Client: The target is the IraD/Gp25-like domain-containing protein.

Target sequence: MSQDFVGAGWAFPLGVGSQGGIALVRREVELEQAMRLILATYPGERPMRPEFGSRIRDFVFRPSNMETIAELSHEVRKALLRWEPRVDIEIVDVNPDPYSAGTLYIDIRYRIKDTNDRRNLVFPFYSIPEDGSDY

Starting binder sequence: SMPGETPEQKPYRIRFTELLYQIASRREERADSKEIGELIRFLFENFKDYEEVERILEEALRRGMSFRELREELERRARR

The two are predicted to dock like this:
């Protein structure tokens, strides 16, 4: 890019390399932690921001059927779109735990707006099976 | 729950499952719950240091390893 490929390549890598890599890692970790906080917080739990969070805990006693999974996915997307403006949510999928009917893994594929980078985040979600008989 | 699973193993099973789904999804690979469960069982049968396994999976995610490459690497490590 710039003037015929001679100097531009060196300026960009050298000018960023000393600090840029560490700052990018911290920002990506911070972004993931922010999204996890949104999902883990129920509205009303933060006094200064009573609407902050998500209602995914409303699904703890719901059966793990297709309708419930679609509603859970919608709640996840809605909460993240409202509270994490740095990303676009591309896909929200829900996968089962191989050994526990009550454990789900919410896979969130997102695009970081300012870098156009695509990442994903998997958030475990524990529901209580309808029969609850493991006790 | 996984047959024979101890209370100390359960949080690691959930964490390993989370990481394995994340690794597969980052590479747009399909890994169904049966494949995930088979690898989880292999890990508990062949490794005793669950924190080390967690670190290996986290590094695999950072490096962008495929699920197949990761399985082969874990199989190699289990033979040591």
């Amino acid at each position: 890019m710039s003037q015929d490929f001679v100097g531009a390549g060196w300026a960009f890598p050298l000018g960023v390399g000393s600090q840029g890599g560490i700052a990018l890692v911290r920002r990506e970790v911070e972004l993931e932690q922010a999204m996890r906080l949104i999902l883990a917080t129920y509205p009303g739990e933060r006094p200064m921001r009573p609407e902050f969070g998500s209602r995914i805990r409303d699904f703890v006693f719901r059966p793990s059927n297709m309708e419930t999974i679609a509603e859970l996915s919608h709640e996840v997307r809605k909460a993240l779109l409202r509270w994490e403006p740095r990303v676009d949510i591309e896909i929200v999928d829900v996968n089962p735990d191989p050994y526990s009917a009550g454990t789900l893994y919410i896979d969130i594929r997102y695009r970081i707006k300012d870098t156009n980078d695509r990442r994903n985040l998997v958030f475990p979600f524990y529901s209580i099976p309808e029969d609850g008989s493991d006790y | 729950s996984m047959p024979g699973e101890t209370p100390e193993q359960k949080p690691y099973r959930i964490r390993f499952t989370e990481l394995l789904y994340q690794i597969a999804s980052r590479r747009e690979e399909r890994a169904d719950s049966k494949e995930i469960g088979e690898l989880i069982r292999f890990l508990f049968e062949n490794f005793k240091d669950y924190e080390e396994v967690e670190r290996i999976l986290e590094e695999a995610l950072r490096r962008g390893m495929s699920f197949r490459e990761l399985r082969e690497e874990l199989e190699r490590r289990a033979r040591r």

Consultant: All structures and binding outcomes here are computer predictions, not measurements.

Client: Does I14V+G37P weaken the binder's interaction with the target?

Consultant: Yes, the predicted interaction is far weaker than for the starting design, our reference. There, binder Ile14 rests against target Tyr105, and the backbone of binder Gly37 hydrogen-bonds to target Tyr99. The mutant has no reliable docking position. Valine shortens one contact and proline can disrupt a helix, so either could be responsible.

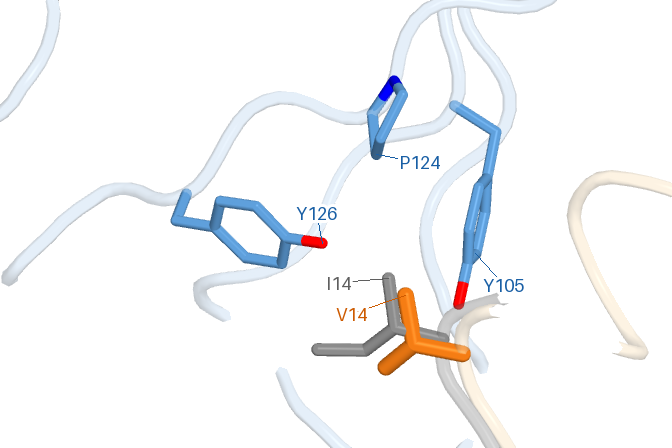
I14V beside target Tyr105, Pro124 and Tyr126, with the old side chain gray, the new one orange and target residues blue. Dashes in these pictures mark polar contacts in a single prediction; the text counts only contacts that most of the models share.

Client: Does R13Y+S33W improve binding?

Consultant: No, predicted binding is much worse, with no dependable placement. In the reference, Arg13 on the binder's first helix forms a salt bridge with target Asp97 and contacts target Tyr99 and Ser100. Tyrosine cannot supply that charge. Tryptophan, meanwhile, adds bulk where binder Ser33 only grazes target Pro96 and Pro98.

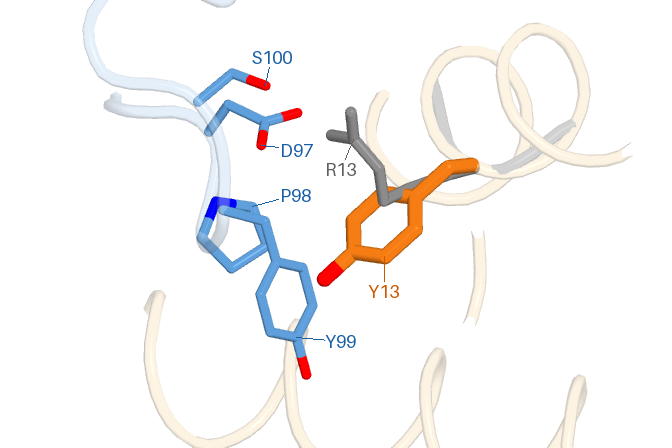
R13Y superimposed on the reference pose, with target Asp97, Tyr99 and Ser100.

Client: Can you tell me if S33A+R68E makes this a weaker binder?

Consultant: Not weaker, just about equivalent in the prediction, so the reference stays. The binder shifts, but its Ala33 skims the same target prolines as serine did. Binder position 68, in the fourth helix, makes no lasting target contact with either side chain.

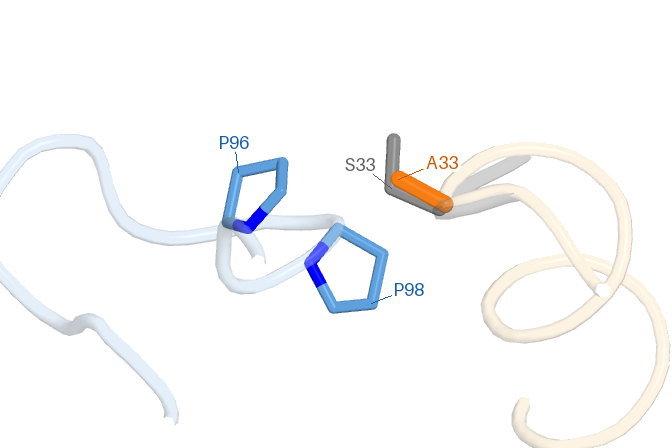
S33A beside target Pro96 and Pro98.

Client: In which direction does R13G+G37I push binding?

Consultant: Sharply downward, by prediction, and no convincing complex emerges. Glycine removes the binder side chain that pairs with target Asp97, while isoleucine puts a branched group where the binder's second helix approaches target Tyr99. Either could unsettle the fit.

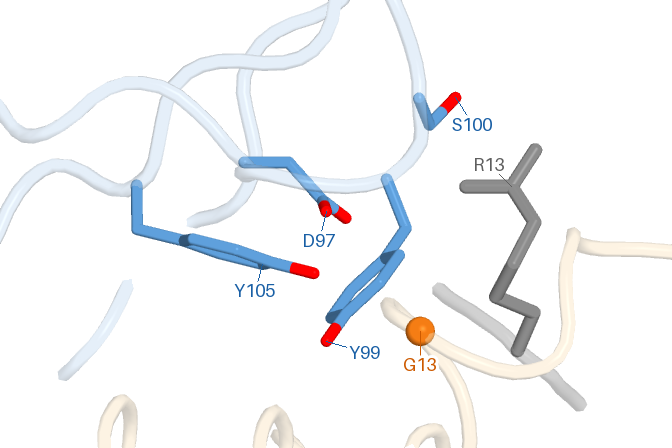
R13G with target Asp97, Tyr99, Ser100 and Tyr105.

Client: Does R13W+I36S weaken the interaction?

Consultant: Yes, the modelled interaction weakens greatly, leaving the binder's position uncertain. Tryptophan cannot reproduce the salt bridge to target Asp97. Binder Ile36 only brushes target Pro98, though replacing it with serine might loosen the binder's own packing.

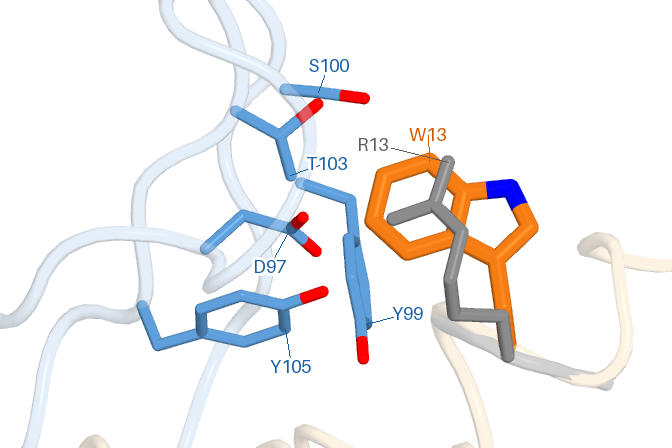
R13W superimposed on the reference pose, with target Asp97, Tyr99 and Tyr105.

Client: Does S1N+G37S improve binding?

Consultant: No, it makes predicted binding worse. Both binder positions keep their backbone hydrogen bonds to target Tyr99, and the new serine presses against target Pro98 and Tyr99. The binder shifts, and its Arg30 ends up near target Arg109, another positive charge. Even a small side chain at 37 may disturb the seating, although the two changes are not separated.

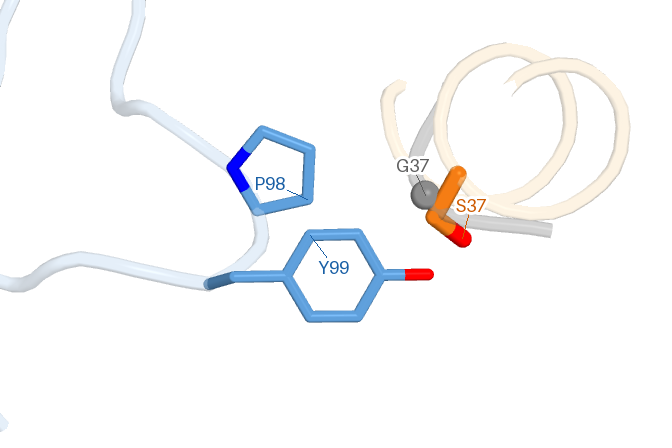
G37S beside target Pro98 and Tyr99.

Client: I wonder whether E18Q+S33A makes this a weaker binder.

Consultant: Not weaker; it is predicted to be much stronger, and it becomes the reference. Binder Glu18, in the first helix, forms a salt bridge with target Arg36 while lying against target Tyr105, Val122 and Pro124. In a shifted pose, Gln18 gives up the bridge, keeps those neighbours and hydrogen-bonds to the backbone of target Val122.

A neutral amide plausibly suits this largely nonpolar patch because it is easier to bury than a carboxylate and can donate a hydrogen bond. S33A made little difference alongside R68E, which points toward E18Q without strictly isolating it.

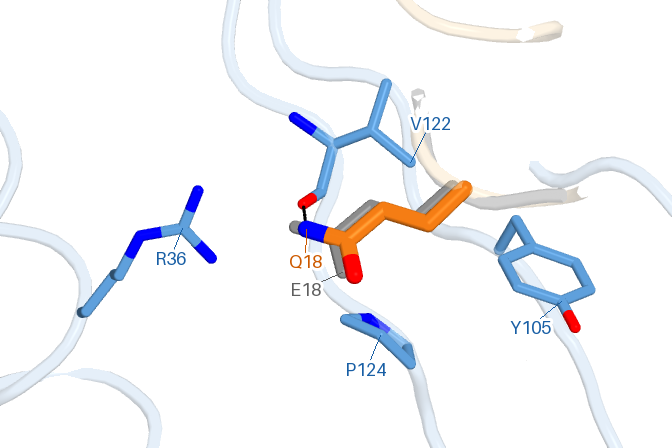
E18Q with target Arg36, Tyr105, Val122 and Pro124.

Client: Which way does T17Y+G37W push binding?

Consultant: Far downward in the prediction, with no trustworthy bound arrangement. The binder's Thr17 sits against target Tyr105, and its Gly37 lies beside target Tyr99. Both are small residues at close quarters with the target, so aromatic replacements may simply lack room.

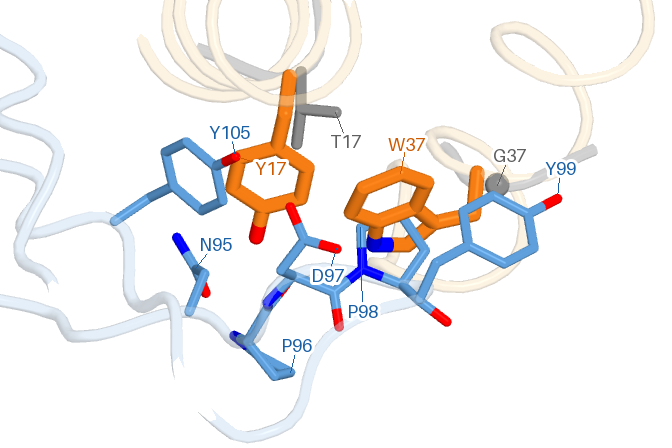
T17Y+G37W superimposed on the reference pose, with target Asn95 through Tyr99 and Tyr105.

Client: Does T17M+G37Y weaken the interaction?

Consultant: Yes, the computed interaction is much weaker, and the binder again cannot be placed reliably. Methionine is flexible but longer than the threonine facing target Tyr105, and tyrosine adds a ring where the binder backbone meets target Tyr99. Crowding at either site is plausible.

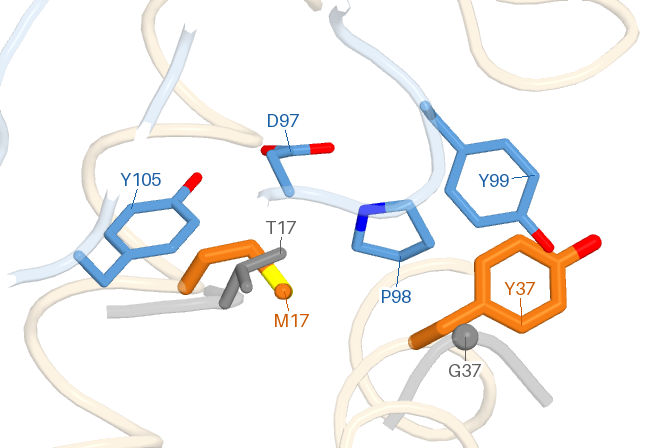
T17M+G37Y with target Asp97, Pro98, Tyr99 and Tyr105.

Client: Does Q18I+R41W improve binding?

Consultant: No, binding is expected to be worse. Binder Ile18 still touches target Tyr105 and Val122 but loses target Pro124 and the backbone hydrogen bond. Binder Ile14 also parts from target Tyr126, while binder position 41 stays at the fringe of target Tyr99. This suggests that position 18 benefits from hydrogen bonding as well as neutrality, though R41W may contribute.

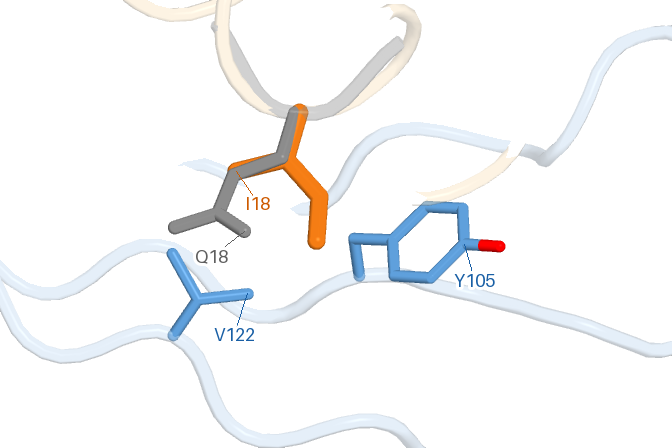
Q18I with target Tyr105 and Val122, the reference binder superimposed on the mutant's pose.

Client: Can you tell me if K34E+E75R makes this a weaker binder?

Consultant: Not weaker; stronger, in fact, by prediction. This mutant becomes the reference, carrying E18Q+S33A with it. Neither binder position, 34 in the second helix or 75 in the fourth, consistently touches the target before or after. Elsewhere, binder Arg26 gains hydrogen bonds to the backbone and side chain of target Asn120. The contacts do not explain how the changes bring that about.

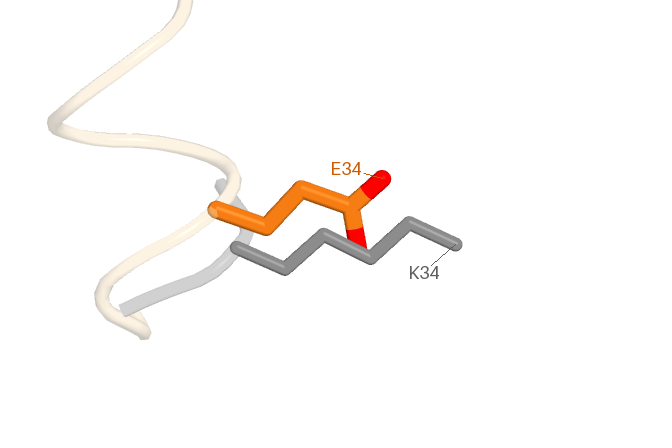
K34E, with no target residue near enough to draw.

Client: In which direction does I14T+R26P push binding?

Consultant: Steeply downward, as modelled. Binder Ile14 spans target Tyr105, Pro124 and Tyr126, whereas the smaller, more polar threonine reaches only Tyr126. Binder Pro26 loses arginine's hydrogen bonds to target Asn120 and may distort the first helix. Contacts also vanish between binder Pro3 and target Tyr99, and between binder Tyr21 and target Val122.

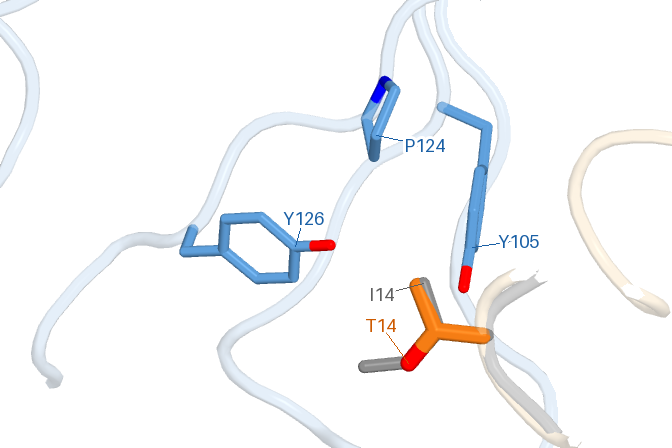
I14T with target Tyr105, Pro124 and Tyr126, the reference binder superimposed on the mutant's pose.

Client: Does K10G+T17I weaken the interaction?

Consultant: Yes, the predicted loss is large, and no credible docking remains. Binder Lys10 has no stable target contact, but glycine there could destabilize the first helix. Isoleucine replaces the hydroxyl of binder Thr17 with a larger nonpolar group beside target Tyr105. Their effects cannot be told apart.

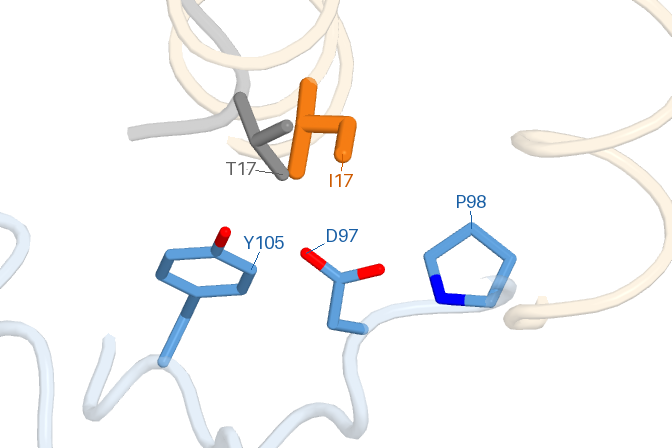
T17I with target Asp97, Pro98 and Tyr105.

Client: Does A33K+R41K improve binding?

Consultant: No, it is roughly neutral in the prediction and is not carried forward. Binder Lys33 keeps alanine's contact with target Pro98 and extends to target Pro96. Binder Lys41, like the arginine it replaces, hardly reaches target Tyr99. These peripheral positions seem to allow some variation.

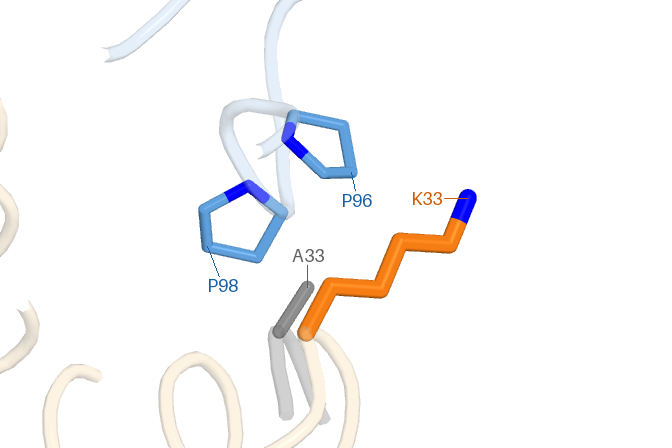
A33K beside target Pro96 and Pro98.

Client: I wonder whether M2I+T17W makes this a weaker binder.

Consultant: Yes, a far weaker one by prediction, with no well-defined placement. Met2, in the binder's opening loop, lies against target Tyr99, and a branched replacement may fit differently. Tryptophan may also overfill the space that binder Thr17 occupies next to target Tyr105.

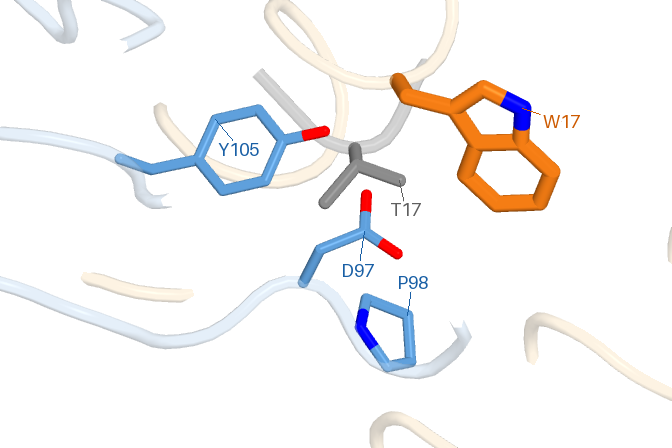
T17W superimposed on the reference pose, with target Asp97, Pro98 and Tyr105.

Client: Which way does I14R+S25A push binding?

Consultant: Strongly downward, as computed. Binder Arg14 keeps target Tyr126 but loses target Tyr105 and Pro124, a surface that probably prefers a hydrophobic partner. Binder Ser25 hydrogen-bonds to target Asp107, Arg109 and Asn120, and alanine, lacking the hydroxyl, keeps none of those bonds. Binder Arg26 also loses its bond to the side chain of target Asn120.

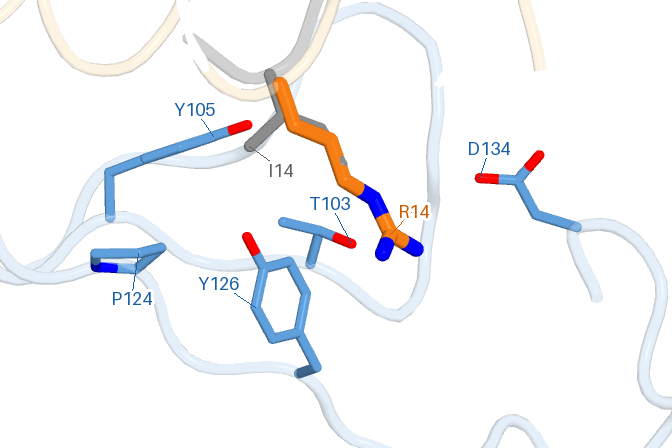
I14R with target Tyr105, Pro124 and Tyr126.

Client: Does R13H+S25A weaken the interaction?

Consultant: Yes, it greatly weakens the predicted interaction. Binder His13 hydrogen-bonds to target Asp97 but lacks arginine's salt bridge and its contact with target Tyr99. Binder Ala25 touches target Arg109 and Asn120 without serine's hydrogen bonds. The binder shifts: its Met2 and Glu29 gain backbone hydrogen bonds to the target, while its Pro3, Ile14 and Tyr21 lose contacts. The gains apparently do not cover the losses.

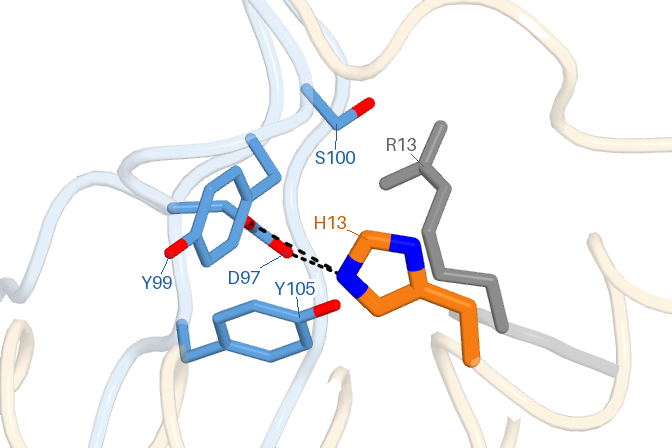
R13H with target Asp97, Tyr99, Ser100 and Tyr105.

Client: Which design comes out best overall?

Consultant: The one with E18Q+S33A+K34E+E75R. It is predicted to bind far better than the starting design, and its interface is modelled with confidence.

Final sequence: SMPGETPEQKPYRIRFTQLLYQIASRREERADAEEIGELIRFLFENFKDYEEVERILEEALRRGMSFRELREELRRRARR

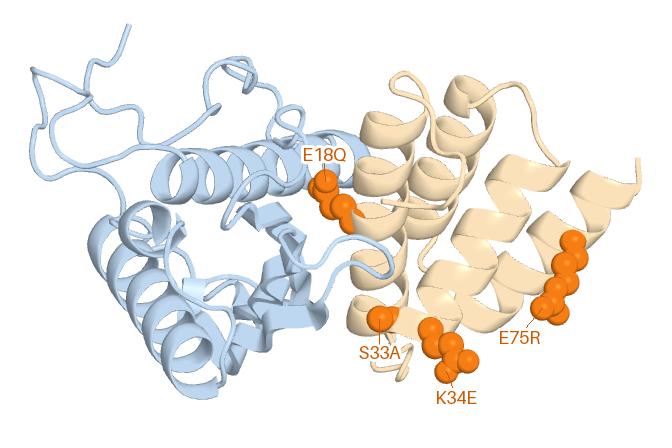
The whole final complex, with the target pale blue, the binder pale orange and side chains that differ from the start as orange spheres.

Client: What does this target want from a binder?

Consultant: The predictions favor an interface carried mainly by the binder's first helix. At one end, that means positively charged Arg13 for target Asp97, hydrophobic Ile14 for target Tyr105, Pro124 and Tyr126, and compact Thr17 beside target Tyr105. At binder position 18, they favor a neutral amide that bonds to the backbone of target Val122, even at the cost of a salt bridge.

Farther along, the binder's small, polar Ser25 bonds to target Asp107, Arg109 and Asn120, and its Arg26 also engages that asparagine. Binder Tyr21 and Gln22 add packing and hydrogen bonds, though no mutant varies them. The binder's opening loop, Gly37 and Ile40 gather around target Tyr99, where glycine's lack of a side chain seems useful.

The predictions disfavor mutants that replace binder Arg13 or Gly37, enlarge Thr17, make Ile14 smaller or charged, remove the Ser25 hydroxyl, or put proline in the contacting helices. Binder position 33 looks tolerant of serine, alanine or lysine. Because the changes come in pairs, each of these single-position preferences remains an inference.